# Editing a minibinder against a DUF1934 domain-containing protein

The target is a DUF1934 domain-containing protein: MSGNKNIITVSEDFINKSLRKKILSSPAGEYISDYKVMFSGGYIYLELALQVKTLGSIAAKYRLEIVDLVFRPGDHRLIVDYTEDVSSTGSLVQSLILKAAGLKGGTFLQTVVGMANPPGIRADSKSCSVDLEQLINFDSEFFSMLILEYLDCRDGMLQMTYQLTL

The starting binder is: MFDEIVRRYERGELSEDEATRLQIEEVRKARSPRELIDRLVAAFRFLERLAARRGLGGSPKYFFLSILIDILDHAEVEAADN

Here is the predicted structure of the unmutated complex.
């Protein structure tokens, strides 16, 4: 654990505004019509507006806590704990489907991840893990030079430490 | 310098491996943390260009690379006082 820190800081405004077009054009963007991120109190608050043909409009709110970020040669993964508040504001069918998922003792996120089976993403009712090795091509020698560690998430900012290796 | 390496690659004067090695050498010449991150971003943008040339620019792997690059490019970078 380093007592001497080099810091990278990323604002929620950059995520919400500058990256907005790129994020909404992602493969999942067929289903995501809007999002908002807030960095506060050690948590990431994520609001999603979803449009799902069979389910209609869904509002999903998450409180995420980064439990572990590993970002070094040979190992790139993210583990978050989460809580979830999912609702439908205008569809009885939507409400029934969400209620059925809740009766199974699970979460909407767990259900969607289980059904979609995306590469490198796993979720249970309290935690979500992402194996970044399956999402990003880390084979390039460029990634051998960068190590990141999670530091803090508050006051509109996500902070990480960085280390460059030779 | 990064632009010149890319231009040489685009003219066929450098292989992908040669261009990559030269860009890594340029990253290592950085004199400050901000400059080092800026040079790393420039090298990653070369990777984006390679992906686009191969028709992979819309794939999930290169999409996430593009997001990572934008985050690094825009991040505020601080060095430890020593």
């Amino acid at each position: 654990m380093s007592g001497n820190k080099n810091i990278i800081t990323v604002s929620e405004d950059f995520i919400n505004k500058s990256l907005r077009k790129k994020i909404l054009s992602s493969p999942a963007g067929e289903y995501i019509s809007d999002y908002k991120v807030m960095f506060s109190g050690g948590y990431i608050y994520l609001e999603l507006a979803l449009q799902v043909k069979t389910l209609g409009s869904i509002a999903a709110k998450y409180r995420l806590e980064i439990v572990d970020l590993v970002f070094r040669p040979g190992d790139h993964r993210l583990i978050v704990d989460y809580t979830e508040d999912v609702s439908s504001t205008g569809s009885l069918v939507q409400s029934l489907i969400l209620k059925a998922a809740g009766l199974k003792g699970g979460t909407f996120l767990q259900t969607v991840v289980g059904m979609a089976n995306p590469p490198g993403i796993r979720a249970d009712s309290k935690s979500c893990s992402v194996d970044l090795e399956q999402l990003i091509n880390f084979d390039s020698e460029f990634f051998s030079m960068l190590i990141l560690e999670y530091l803090d998430c508050r006051d509109g900012m996500l902070q990480m430490t960085y280390q460059l290796t030779l | 310098m990064f632009d010149e390496i890319v231009r040489r690659y685009e003219r066929g004067e450098l292989s992908e491996d040669e261009a990559t090695r030269l860009q890594i050498e340029e990253v290592r010449k950085a004199r400050s943390p901000r400059e080092l991150i800026d040079r790393l971003v420039a090298a990653f943008r070369f990777l984006e260009r390679l992906a686009a040339r191969r028709g992979l620019g819309g794939s999930p792997k290169y999409f996430f690379l593009s997001i990572l690059i934008d985050i690094l490019d825009h991040a505020e970078v601080e060095a430890a006082d020593n």

Every structure and outcome here is a computed prediction, and none is a laboratory measurement.

1. Q: With the starting binder as the template, is the T20W variant a weaker or stronger partner for the target? A: Neither, by the prediction, so the template stays. In the binder's second helix, T20 rests against target F142, whereas the larger tryptophan reaches target M145. Binder Q23 and I24 lose touch with F142 while binder F64 and L65 gain aromatic partners, so the changes may cancel.

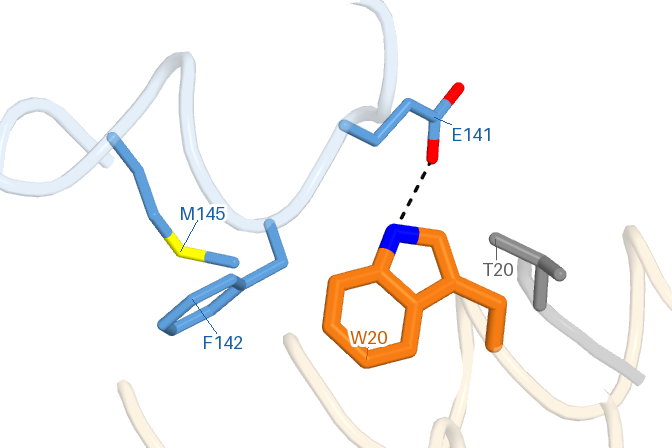
T20W is shown with the old side chain in gray, the new one in orange, and target E141, F142 and M145 in blue. Dashes in these pictures mark polar contacts in a single prediction; the text follows the consensus of the predictions, so the two can differ.

2. Q: What consequence does E25A have for binding? A: Essentially none is predicted, and the edit is set aside. Neither glutamate nor alanine at this second-helix position keeps a lasting contact with the target, which suggests that the negative charge contributes little to the interface.

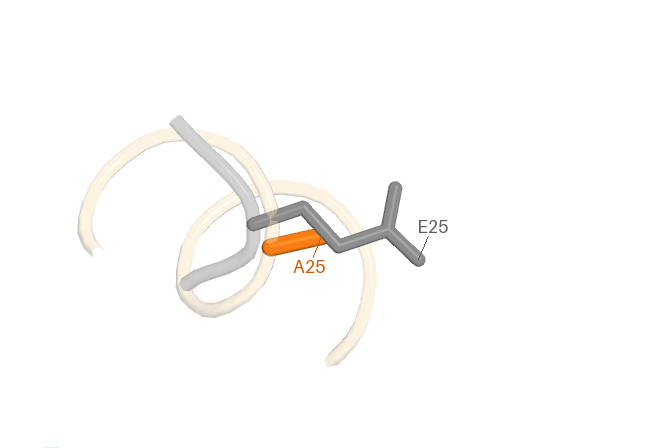
E25A is shown with no target residue near enough to draw.

3. Q: Could L68N cost the binder some of its grip? A: Yes, the predicted grip loosens greatly, and the template keeps leucine. L68, in the binder's fourth helix, lies against target F143. With asparagine the binder cannot be placed reliably, so there are no new contacts to compare. A polar amide is probably costly to bury beside an aromatic ring.

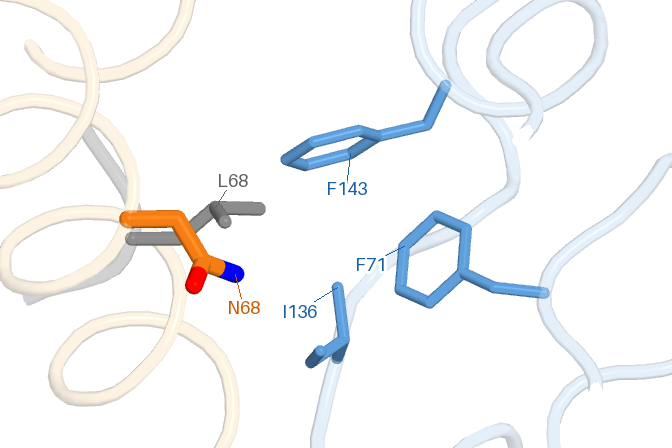
L68N is shown with target F71, I136 and F143.

4. Q: Does binding drop in the K61Y variant? A: No, it is predicted to climb, and K61Y enters the template. In the fourth helix, lysine lies against target L135 and I136, while tyrosine meets target I136 and N137. Nearby, binder P60 and F63 pick up target P27, although binder I67 and I71 lose some packing. A flat ring may cover this target loop better than a flexible, charged chain.

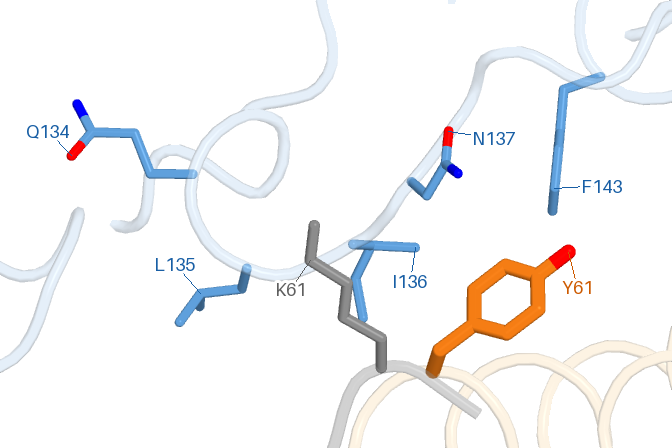
K61Y is shown with target Q134, L135, I136, N137 and F143.

5. Q: Does L68M undermine what the template already does well? A: No, the modelled variant keeps pace, though it is not adopted. In this template L68 only grazes target F143, and methionine settles against it more fully. Set beside the asparagine result, this suggests that the position tolerates a new shape provided it stays hydrophobic.

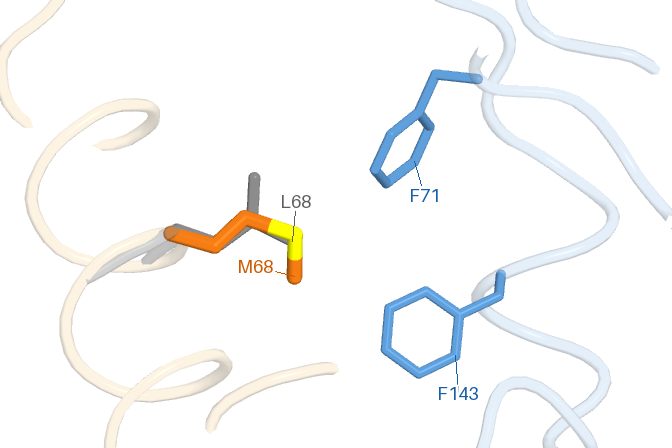
L68M is shown with target F71 and F143.

6. Q: Is binding preserved in the L65R variant? A: No, predicted binding is sharply reduced, and the edit is dropped. Both side chains reach from the fourth helix to target F143, but with arginine, binder Q23, L40 and L47 lose target F142, L146 and S140, respectively. The likely trouble is a charge inside a hydrophobic patch: a contact can survive while its chemistry turns unfavorable.

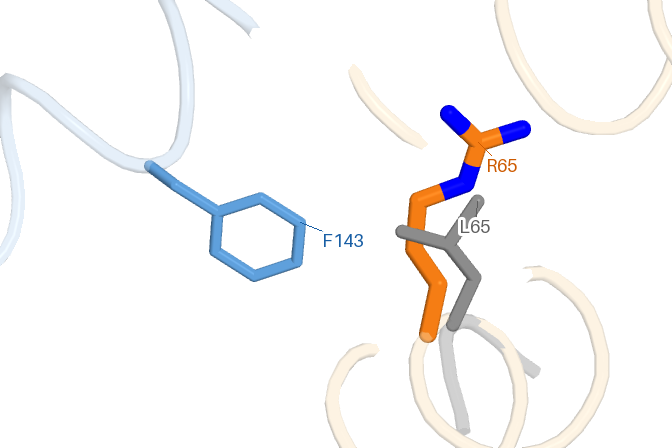
L65R is shown with target F143.

7. Q: Is the L68F variant a weaker or stronger partner? A: Stronger, according to the prediction, so L68F joins K61Y in the template. Where leucine merely brushes target F143, phenylalanine presses against both F71 and F143 of the target. Binder I71 also regains target V10, while a few contacts elsewhere lapse. The ring plausibly fills an aromatic pocket that leucine and methionine fill less completely and that asparagine suits poorly.

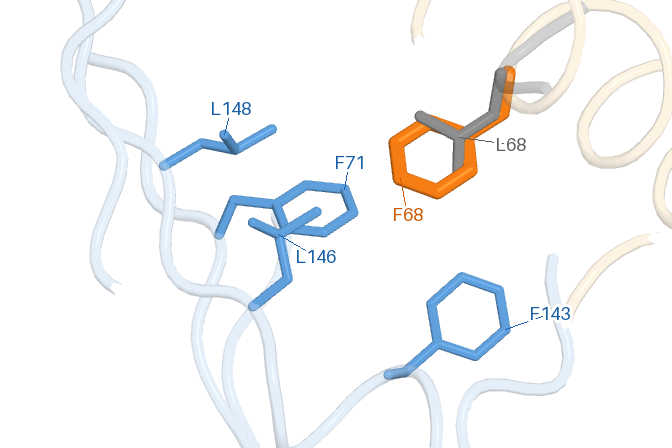
L68F is shown with target F71, F143, L146 and L148.

8. Q: What does V27I do to binding? A: Computed binding is about unchanged, and valine stays. In the second helix, V27 touches target M145, and isoleucine keeps that contact while adding target F142. The extra carbon finds a partner without an evident benefit, perhaps because other binder residues already cover that ring.

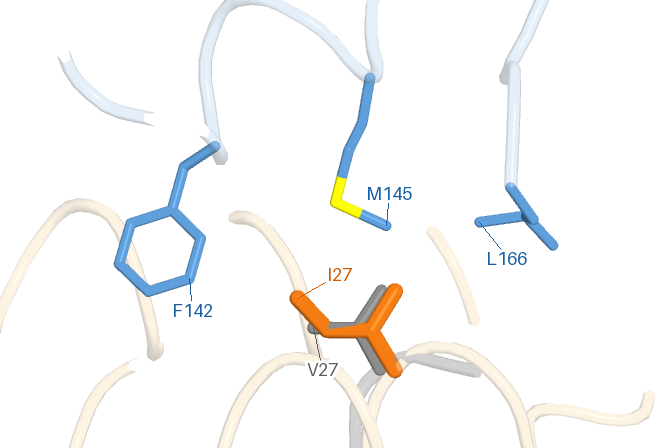
V27I is shown with target F142, M145 and L166.

9. Q: Could A80S loosen the binder's hold? A: Yes, the hold is predicted to loosen, so alanine remains. In the loop after the binder's strand, A80 nestles against target N4 and K5 and makes a backbone hydrogen bond to target N6. Serine loses that bond and only skims target G3, N4 and K5. Its hydroxyl may favor water over this close fit.

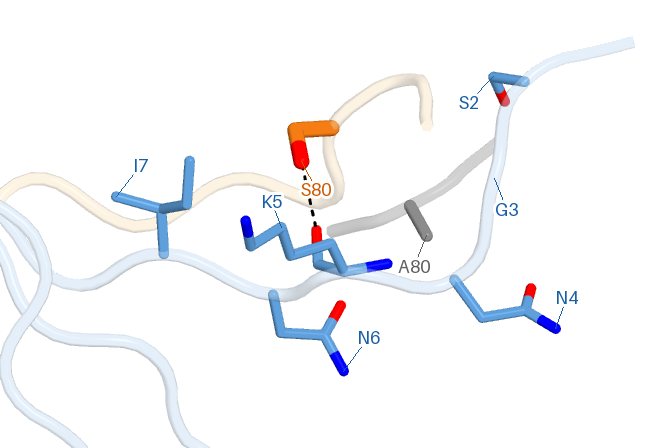
A80S is shown with the target stretch from S2 to I7.

10. Q: Does binding fall with F63H? A: No, it holds steady in the prediction, and the template is unchanged. F63, in the fourth helix, lies on target I23 and S26, whereas histidine lies on target S26 and P27. This partly polar surface seems to accept a smaller, more polar ring.

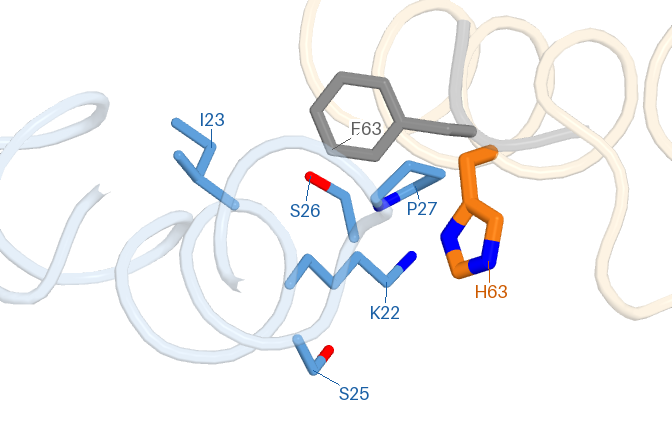
F63H is shown with target K22, I23, S25, S26 and P27.

11. Q: Does L47E undermine the template's fit to the target? A: Yes, predicted binding weakens, and leucine is retained. L47, in the third helix, sits against target S140 and F142. Glutamate still touches F142 and even forms a hydrogen bond to S140, but binder F64 loses target F71 and F138. The new bond probably fails to repay the cost of stripping water from a charge beside an aromatic ring.

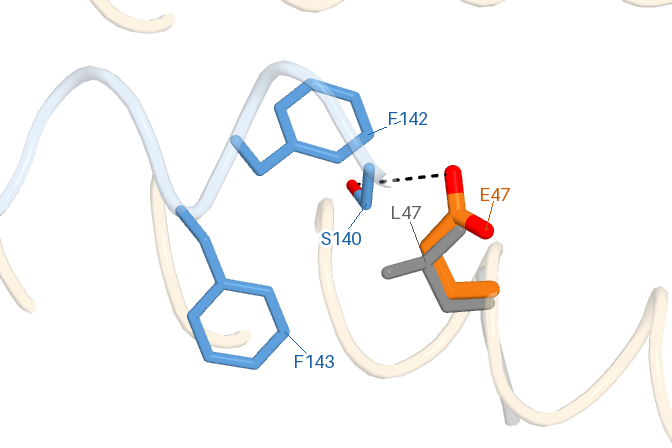
L47E is shown with target S140, F142 and F143.

12. Q: Is binding preserved with I37R? A: Preserved and improved, as modelled, so I37R is carried forward with K61Y/L68F. In the third helix, isoleucine contacts target L164, while arginine only grazes target Y162. Meanwhile binder V27 takes up L164, and binder R28 gains hydrogen bonds to target T165, including its backbone. The arginine's own contacts do not explain the gain, which may come from these neighboring adjustments.

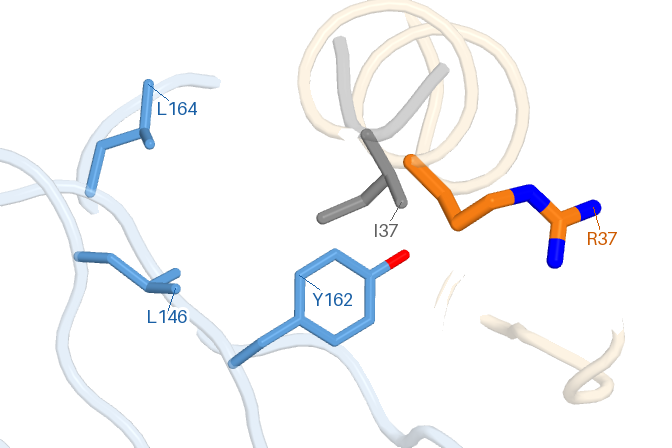
I37R is shown with target L146, Y162 and L164.

13. Q: Could G58L cost the binder some grip? A: Yes, a great deal by the prediction, and glycine stays. G58, in the loop before the fourth helix, lightly touches target P27, but leucine finds no lasting partner. Distant contacts shift too, with binder T20 and Q23 losing target F142. Glycine may allow a backbone turn that leucine resists, so the edit could alter how the helices sit.

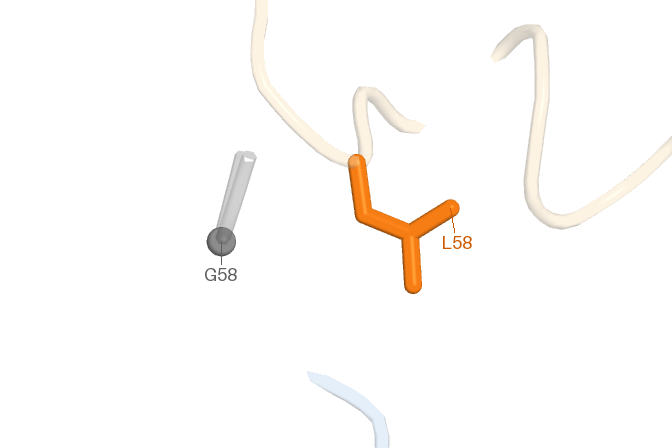
G58L is shown with the old binder overlaid on the new pose and no target residue near enough to draw.

14. Q: Does binding drop in the I67Q variant? A: No, it is expected to hold steady, and the template stands. I67, in the fourth helix, leans on target K22, while glutamine makes only glancing contact with target K22 and I23. Binder L65 and S66 also lose some packing. Position 67 appears to depend much less on hydrophobicity than its neighbor at 68.

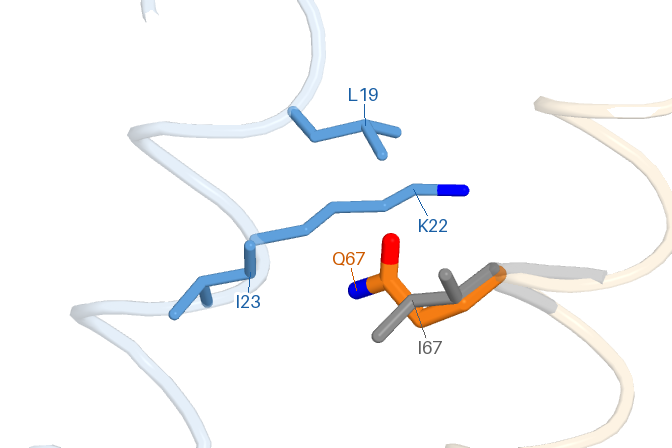
I67Q is shown with target L19, K22 and I23.

15. Q: Does F63H undermine the template now that it carries I37R? A: No, predicted binding again keeps pace, and phenylalanine is kept. Here binder F63 spans target S25, S26 and P27, and histidine retains S26 and P27. The same outcome on both templates supports the idea that either ring serves.

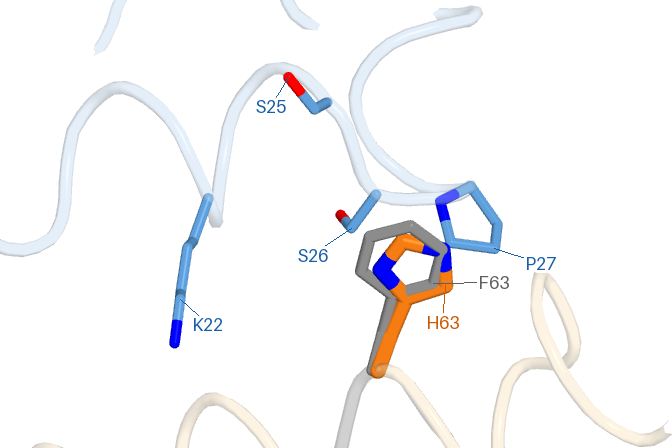
F63H is shown with target K22, S25, S26 and P27.

16. Q: Is binding preserved in the I67L variant? A: Yes, it is essentially preserved in the prediction, and the edit is not taken up. Isoleucine contacts target K22, and leucine extends this to target L19 and I23. Since glutamine touches less and leucine touches more with much the same result, packing at this position probably matters little.

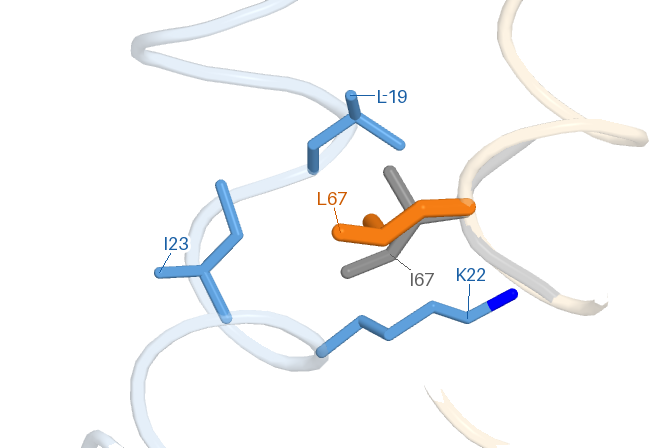
I67L is shown with target L19, K22 and I23.

The best design overall, I37R/K61Y/L68F, has a confidently modelled interface and is predicted to bind far better than the starting binder: MFDEIVRRYERGELSEDEATRLQIEEVRKARSPRELRDRLVAAFRFLERLAARRGLGGSPYYFFLSIFIDILDHAEVEAADN

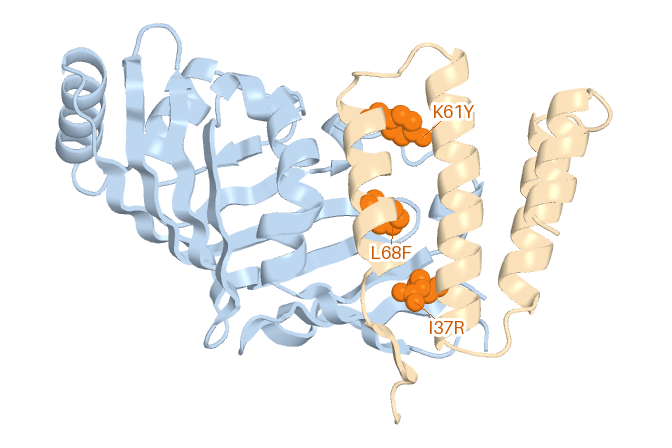
The whole final complex is shown with the target in pale blue, the binder in pale orange, and the side chains of I37R/K61Y/L68F as orange spheres.

The predictions favor a binder that covers target F142, F143, M145 and L146 with hydrophobic side chains. Binder I24, V27, L40, F44, L47, F64, L65 and F68 supply much of this cover. Phenylalanine is the best residue tried at binder position 68, where it also reaches target F71, and tyrosine is preferred to lysine at 61, beside target I136 and N137. Arginine is favored at binder position 37, possibly indirectly, through the hydrogen bonds between binder R28 and target T165.

Around this core, the modelled interface keeps polar contacts that no round edits directly. Binder E76 and E78 pair backbone to backbone with target T9 and I7, while binder S66 and D70 hold target K22 through a hydrogen bond and a salt bridge.

The predictions disfavor charged or polar side chains in the core, as in L47E, L65R and L68N, and they prefer glycine to leucine at binder position 58 and alanine to serine at 80. Binder positions 20, 25, 27, 63 and 67 accept the substitutions tried with little predicted gain or loss.